# Fitting an antibody to a charged patch on a flavin reductase-like protein

How does an antibody grip a surface crowded with opposite charges? This site, on a bacterial flavin reductase-like domain-containing protein, mixes arginines and glutamates with exposed backbone and a few nonpolar side chains. Polar groups that give up water here need new partners.

Target: MPLSADHFKSAMRRWGSGVSILTTRREGGIMGITVSSFCSVSLAPPMILVCIDKKARSHQLIERHRAFAINVLKTGQERLSELAAGHAGEQGNWLEGVPYRKAETGAPILNECLAWFDCTLQAIHDGGDHTIFVARVEAAGHSEGRPLLYYEGDYHRLAEPRPRHHGGSRPGQERKP

Starting antibody Fv: VH: EVQLVESGGGLVQPGKSLKLSCEASGFTFDDYVMHWVRQAPGRGLESVAYISVSGRLTKYADAVKGRFTVSRDNAKNLLFLQMNILKSEDTAMYYCARGPLQFDYWGQGTMVTVSS VL: DIQMTQSPSSLPASLGDRVTINCQASQDVLRNVNWYQQKPGKAPKLLIYYAYMLFDGVPSRFSGSGSGRDSSFTISSLESEDIGSYYCQQSFERPHTFGPGTKLEIK

This is the structural model for those sequences.
């Protein structure tokens, strides 16, 4: 029997993730959508992918502008994530007043984020009810803070690091940041 | 509505310099990467230069590397092409064009003739 | 730089004909190919981007297809205002190089 959508979603909720907002230009402003389908693809050249629902308003804007940014959110930005979630006919001004800037592609980049990726769209692939957008990263940056996490339908924060063992070999702490 | 107007063309001797300008209106200029494209008389289109919205990233055709410099003044909505050490093969109509990847709006062009 | 070629270089056709112009890149460019029309004495106009996407205001008789190194541009039924030169362009890597052009003429 085919896997049901509910069973698939239930299994996927076990995959913890960071939270990001894809931002793009639109007439008279900017548009954003919360995405969890962000993934690194290549180092040379630097590339990422994101999966966007074919019904989302952002989908057409990404295709038209061929540019977008990914903004990785910090702990404390839960409300911004909620406002950008979904593709229902909510008002286009919910990002009004959120400070942003531009780097190299013209895509808007949120001033307050943990990390950002300024992208030009390079390839478009079918992914069923979503489109896979593969993009070259033209510029990127990061700032201080702790990530906003999502797991089992709720927002979470990093737990405190485990204490080190006394008197013995220490576990490696030199894993990349 | 969207307008791009080139200027600064003319007749110039080989080895000399010329600076082209492109004035943009009807859109937010610093939202867009910009390009220079040229077309020699009776010939096809040739990309010359690319510049990012900030002006920090640039790229040139092999034929003009080291001789041409693209720049922009976002406060004044101006795109520039500084052309040094001009050669007869640089004779062309020069267009500015708006990116991002495809060139969706073009100016009318300004003619540069390099002749002794 | 990526080299682009086009065929044919000149294309005489009759009104109502289906017209196809081919474009080949020197390397894989995926679907990063755009098509422009240039009428005599005028600046080029964008028709198609990303191989098949029709630019705003462009008549539906224009279409594009292809991927990899090969792409094509089609006018389903030629009209008198379609006279001019047609250029492909890769937008996979900068500089975004053009093909040499195809001159479309009514015979």
């Amino acid at each position: 029997m085919p896997l049901s959508a509910d069973h698939f979603k239930s299994a996927m909720r076990r995959w913890g993730s960071g939270v990001s907002i894809l931002t793009t230009r639109r007439e008279g402003g900017i548009m954003g959508i919360t995405v969890s389908s962000f993934c690194s693809v290549s180092l040379a050249p630097p590339m990422i992918l994101v999966c966007i629902d074919k019904k989302a308003r952002s989908h057409q804007l990404i295709e038209r502008h061929r540019a977008f940014a990914i903004n990785v959110l910090k702990t404390g930005q839960e409300r911004l994530s909620e406002l950008a979630a979904g593709h229902a006919g909510e008002q286009g001004n919910w990002l009004e007043g959120v400070p942003y800037r531009k780097a190299e592609t013209g895509a808007p980049i949120l001033n307050e984020c943990l990390a950002w990726f300024d992208c030009t769209l390079q390839a478009i692939h079918d992914g069923g009810d979503h489109t896979i957008f593969v993009a070259r990263v033209e510029a990127a940056g990061h700032s201080e803070g702790r990530p906003l996490l999502y797991y089992e339908g709720d927002y979470h924060r990093l737990a405190e690091p485990r204490p080190r063992h006394h008197g013995g070999s220490r576990p490696g702490q030199e894993r990349k940041p | 509505e969207v307008q791009l107007v080139e200027s600064g063309g003319g007749l110039v001797q080989p080895g000399k310099s010329l600076k082209l300008s492109c004035e943009a209106s009807g859109f937010t200029f610093d939202d867009y990467v910009m390009h220079w494209v040229r077309q020699a008389p009776g010939r096809g289109l040739e990309s010359v230069a690319y510049i990012s919205v900030s002006g920090r990233l640039t790229k040139y055709a092999d034929a003009v590397k080291g001789r041409f410099t693209v720049s922009r003044d976002n406060a004044k909505n101006l795109l520039f092409l500084q052309m040094n050490i001009l050669k007869s093969e640089d004779t062309a109509m020069y267009y500015c064009a708006r990116g991002p990847l495809q060139f969706d709006y073009w100016g009318q062009g300004t003619m540069v003739t390099v002749s002794s | 730089d990526i080299q682009m070629t086009q065929s044919p270089s000149s294309l005489p056709a009759s009104l109502g004909d289906r017209v196809t112009i081919n474009c080949q890149a020197s390397q894989d460019v995926l679907r990063n190919v755009n098509w422009y029309q240039q009428k005599p004495g005028k600046a080029p106009k964008l028709l198609i981007y990303y191989a098949y996407m029709l630019f705003d205001g462009v008549p539906s008789r224009f279409s594009g297809s292809g991927s990899g190194r090969d792409s094509s541009f089609t006018i389903s039924s030629l009209e008198s205002e379609d006279i001019g030169s047609y250029y492909c362009q890769q937008s996979f890597e900068r500089p975004h190089t053009f093909g040499p052009g195809t001159k479309l003429e009514i015979k």

Numbering is sequential along each chain. Antibody residues carry VH or VL, and all others belong to the target. Every structure and outcome here is computed, and none is measured in a laboratory. Each mutant is compared with the parent sequence, meaning the best design so far.

## The light-chain loops and their heavy-chain neighbors

What does VL L30→Y do, where a CDR-L1 leucine grazes Q122 and A123? The mutant is predicted to bind far worse, and the model cannot place it reliably. The larger ring may not fit this edge of the interface.

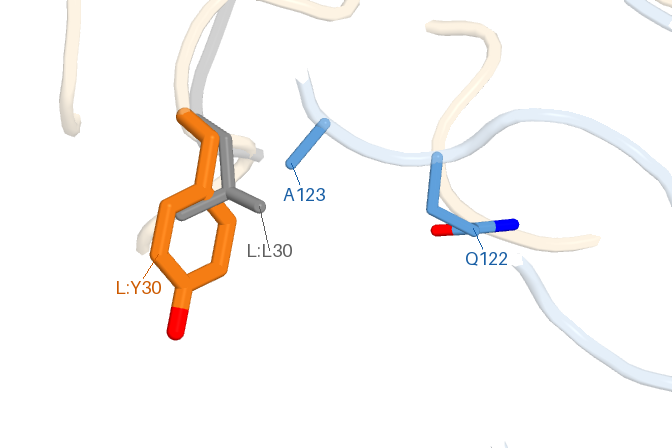
VL L30→Y beside Q122 and A123, with the old side chain gray, the new one orange and target residues blue. Throughout, dashed lines are the polar contacts of just the one model drawn; only those that persist from model to model count as bonds in the text.

Next door, VL R31 only brushes I124, so what follows from VL R31→V? Predicted binding is far worse. The valine has no lasting target contact, and across the interface VH Y32 comes away from R25, though other contacts form. These shifts do not readily explain so large a loss.

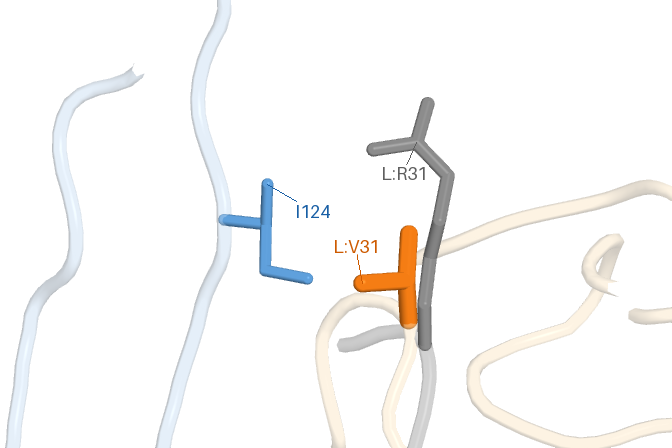
VL R31→V near I124.

What if VH P100→D, at a CDR-H3 proline resting on H65 and R66, joins VL R94→V, at a CDR-L3 arginine paired with E138? The pair is predicted to bind far worse, with no dependable placement on the target. A buried carboxylate or the missing salt bridge could be responsible.

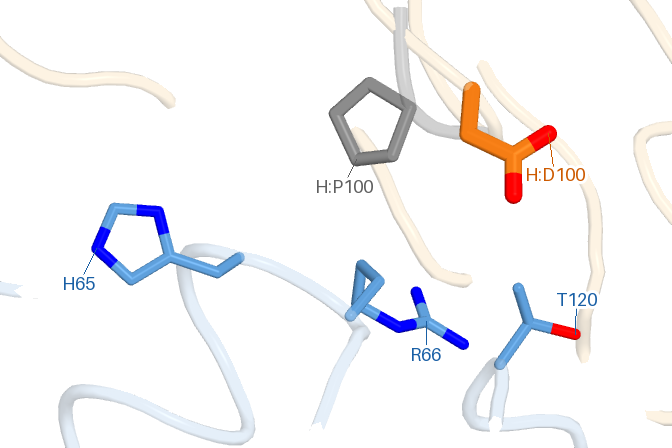
VH P100→D overlaid on the parent's pose, with H65, R66 and T120.

How do VH S52→W and VL Y50→R fare together? The CDR-H2 serine hydrogen-bonds to E104, while the CDR-L2 tyrosine lies against R66, A123 and I124 and bonds to the I124 backbone. This mutant is predicted to bind worse. The tryptophan touches E104, T105 and E138, but both original hydrogen bonds vanish and the new arginine sits near R66. Lost bonds and repulsion may both contribute.

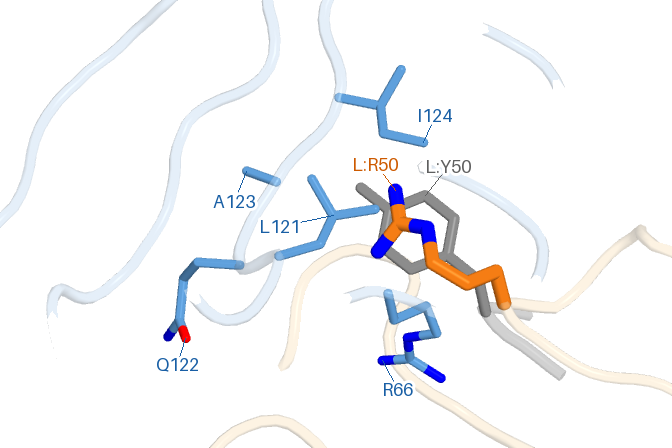
VL Y50→R among R66, L121, Q122, A123 and I124.

What about VL Y49→L, at a framework tyrosine in faint contact with E63, R64 and R66? The model predicts far worse binding and finds no convincing arrangement. The ring may support the nearby loops more than its slight contacts suggest.

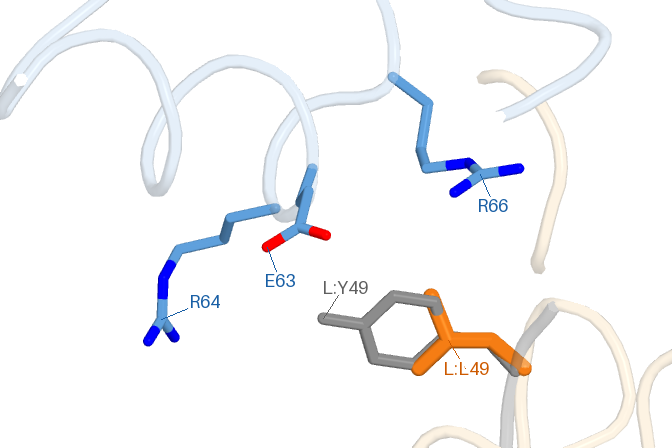
VL Y49→L near E63, R64 and R66.

## The heavy-chain loops

What comes of VH V33→A, trimming a CDR-H1 valine that hardly reaches E104? It is predicted to bind better and becomes the parent sequence. The alanine makes no regular target contact, but VH Y32 gains a hydrogen bond to R25, and VL Y49 settles against R66 as VH P100 leaves it. The smaller side chain may let the loops seat more comfortably.

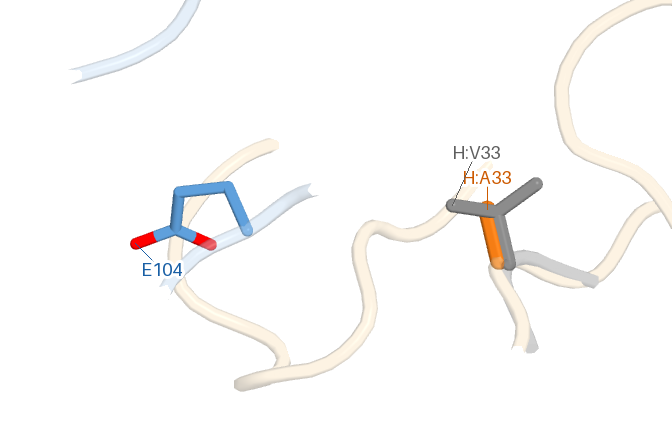
VH V33→A near E104.

With VH Y32 both touching and hydrogen-bonding to R25, what does VH Y32→R do? The prediction is for far worse binding. Both interactions give way to two positive charges close together, which probably repel.

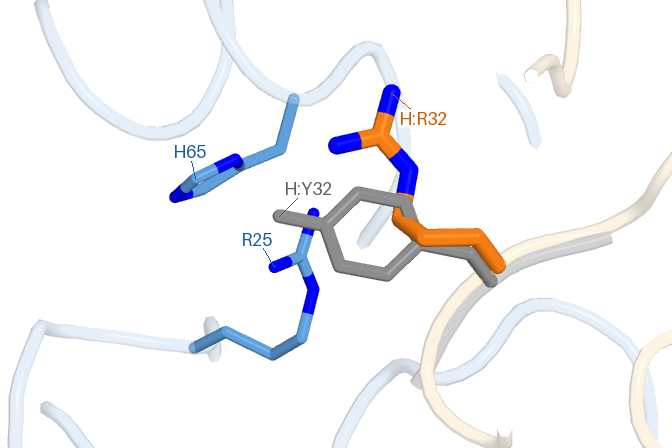
VH Y32→R with R25 and H65.

And VH L101→K, at a CDR-H3 leucine lying against R66? This mutant is predicted to bind better and takes over as the parent sequence. The lysine still leans on R66 and adds hydrogen bonds to Q122 and the L121 backbone. VL F92 also gains a backbone bond with Q122, while VH Y32 loses its bond to R25. Well-placed partners for the amine seem to outweigh the like charge nearby.

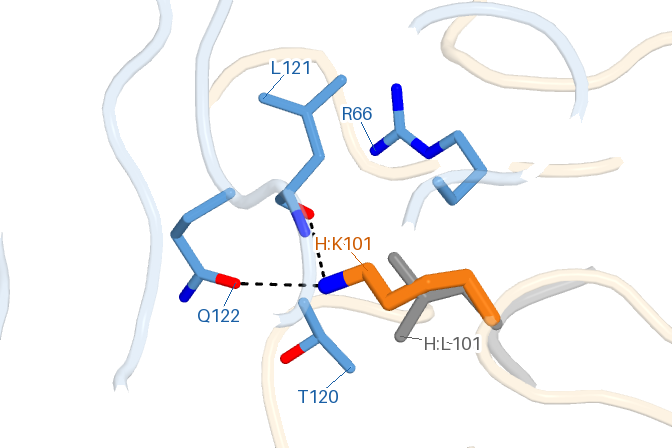
VH L101→K with R66, T120, L121 and Q122.

How does VH L57→K play out in CDR-H2, where the leucine touches E104? Predicted binding is about the same, so the change is not kept. The lysine retains that contact and reaches E138 with a salt bridge and a bond to its backbone. These may only repay the cost of dehydrating and ordering a flexible, charged side chain.

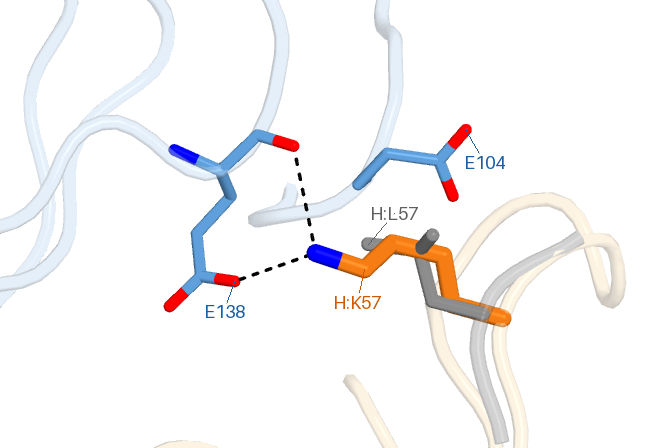
VH L57→K with E104 and E138.

## Around R66 and the rim of the site

What happens with VH K101→I plus VL F55→P? The lysine touches R66 and bonds to L121 and Q122, and the CDR-L2 phenylalanine rests on R64. Together they are predicted to bind far worse. Isoleucine meets R66 and T120 but cannot make the lysine's hydrogen bonds, and proline loses touch with the target. Either loss could matter.

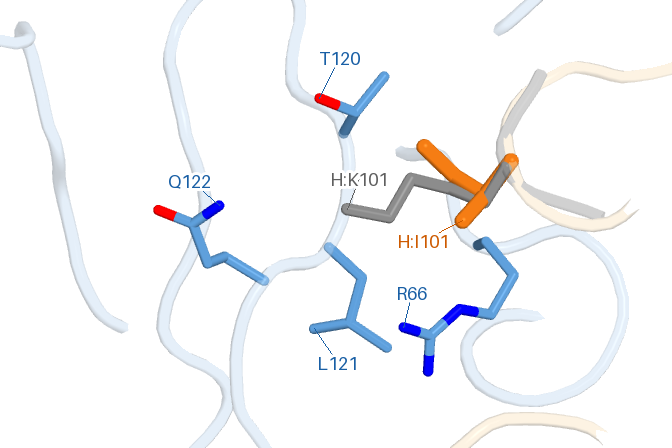
VH K101→I with R66, T120, L121 and Q122.

VL E93 in CDR-L3 has no consistent partner on the target, so what does VL E93→D do? Predicted binding is essentially unchanged, and the parent sequence stays. The shorter acid forms a salt bridge with R136, while VL Y49 slips off R66. A charge pair at the rim may be worth little in competition with water.

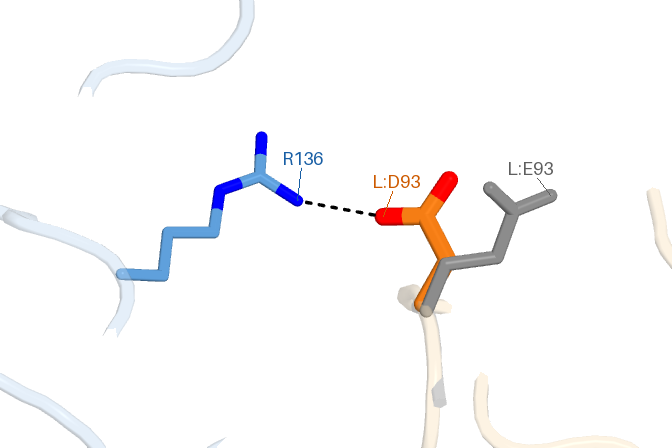
VL E93→D with R136.

What of VH S54→H with VL N32→E? The CDR-H2 serine hydrogen-bonds to E104, and the CDR-L1 asparagine to R66 and the Q122 backbone. The mutant is predicted to bind far worse. Histidine touches A103 and glutamate forms a salt bridge with R66, but the bonds to E104 and the Q122 backbone disappear, as does the one from VH K101 to Q122. One new charge pair apparently cannot replace that network, though the two changes cannot be judged separately.

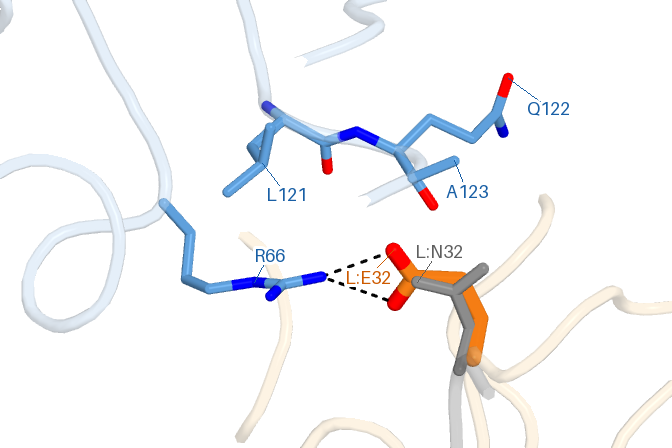
VL N32→E with R66, L121, Q122 and A123.

What is the effect of VH D104→W, at a CDR-H3 aspartate salt-bridged to R64? Binding is predicted to be worse. Tryptophan lies against R64 without balancing its charge, and VL Y49 loses contact with R66. An acid seems the more suitable partner here.

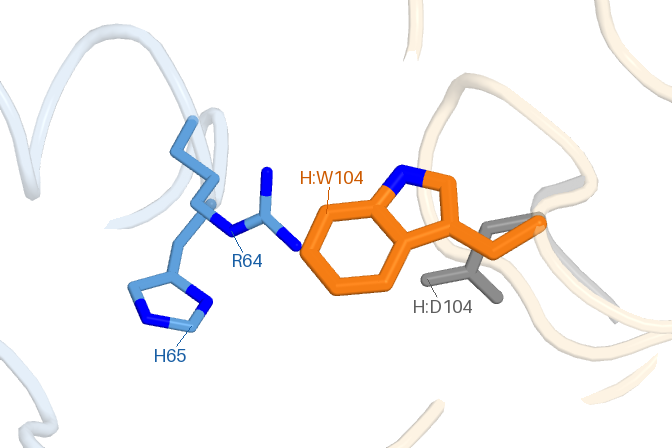
VH D104→W with R64 and H65.

## The VL tyrosines and CDR-H3

Now that VL Y49 rests against R66, how does VL Y49→I compare? It is predicted to bind worse. Isoleucine only skims E63 and leaves R66. As with leucine, an aliphatic side chain probably cannot stand in for the broad, flat ring.

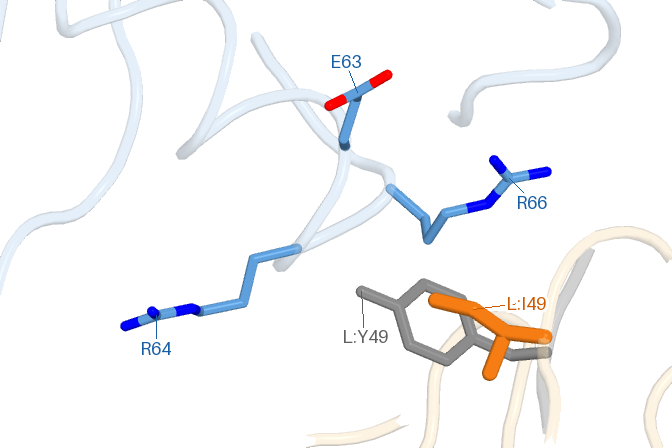
VL Y49→I near E63, R64 and R66.

What if VL Y49→H comes with VL R94→L, altering the tyrosine against R66 and the arginine paired with E138? Worse binding is predicted. Histidine scarcely reaches E63 and R66, leucine finds no stable partner, and VL N32 loses its bond to R66. The smaller ring may cover too little, but the lost salt bridge could equally be the cause.

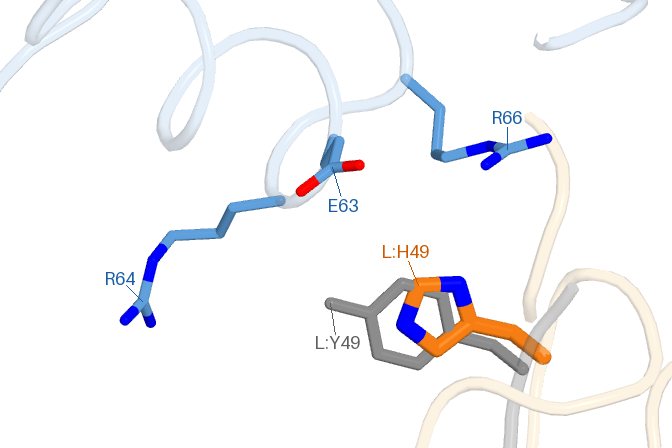
VL Y49→H near E63, R64 and R66.

What does VL Y50→F do, removing just the hydroxyl from a residue that touches R66, A123 and I124 and bonds to the I124 backbone? The model predicts worse binding. The ring lies against R66, L121 and I124, but the hydrogen bond is gone and VL Y49 leaves R66. The hydroxyl likely anchors the ring, consistent with the arginine mutant losing the same bond.

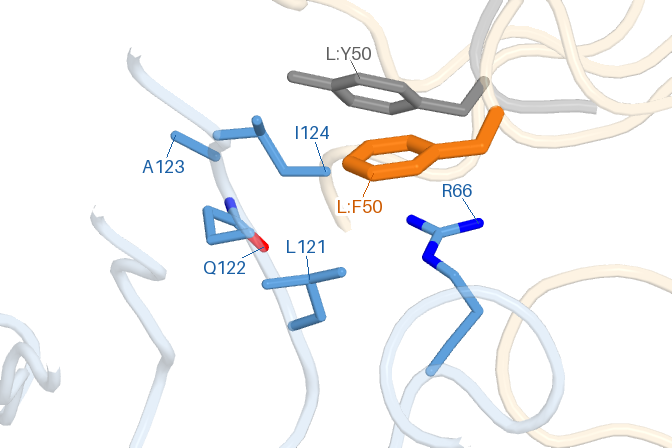
VL Y50→F among R66, L121, Q122, A123 and I124.

How does VH P100→V combine with VL E93→D, when the proline just grazes H65 and T120 and the glutamate has no settled contact? The mutant is predicted to bind better, and both changes are kept. Valine fits against R66 and T120, aspartate pairs with R136, and VH S54 gains a backbone bond with A103. Since VL E93→D alone made little difference, the valine's fit probably drives the gain, perhaps with help from the aspartate.

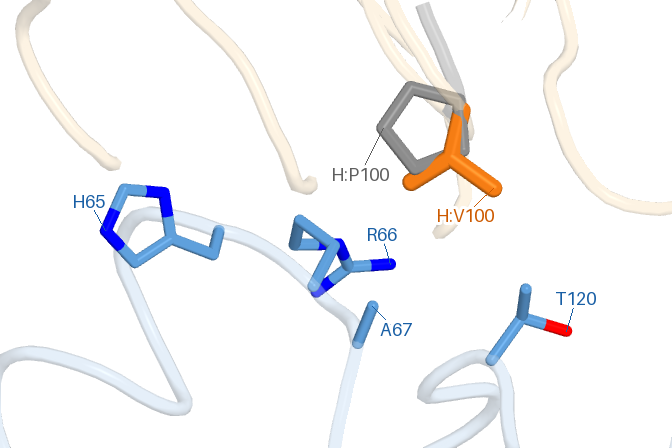
VH P100→V with H65, R66, A67 and T120.

## The whole interface

The best design carries VH V33→A, VH P100→V, VH L101→K and VL E93→D. It is predicted to bind far better than the starting antibody, with a confidently modelled interface.

Final sequence: VH: EVQLVESGGGLVQPGKSLKLSCEASGFTFDDYAMHWVRQAPGRGLESVAYISVSGRLTKYADAVKGRFTVSRDNAKNLLFLQMNILKSEDTAMYYCARGVKQFDYWGQGTMVTVSS VL: DIQMTQSPSSLPASLGDRVTINCQASQDVLRNVNWYQQKPGKAPKLLIYYAYMLFDGVPSRFSGSGSGRDSSFTISSLESEDIGSYYCQQSFDRPHTFGPGTKLEIK

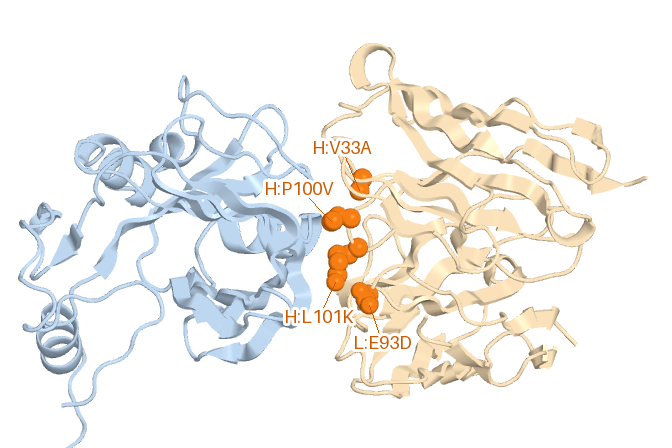
The final complex, with the target pale blue, the antibody pale orange and side chains that differ from the start as orange spheres.

So what does this target want? Around R66 and the strand from T120 to I124, the predictions favor close packing combined with hydrogen bonds to exposed backbone. That means tyrosines at VL 49 and VL 50, a compact nonpolar valine at VH 100, and a lysine at VH 101 that reaches L121 and Q122. VL N32 and VL F92 also hold Q122.

On the other flank, the favored design has small alanine at VH 33 and tyrosine at VH 32 against R25. VH S52, VH V53, VH S54 and VH R56 surround E104, while VH D30 and VH D31 pair with K102. Acid at VH 104 is preferred to tryptophan near R64. VL R94 pairs with E138, though it is never changed alone.

The predictions argue against extra bulk at VL 30, valine at VL 31, arginine facing R25, and giving up hydrogen bonds to the target's backbone. They give little reward for simply adding a salt bridge at the rim, and they suggest that residues with only faint target contacts can still matter greatly.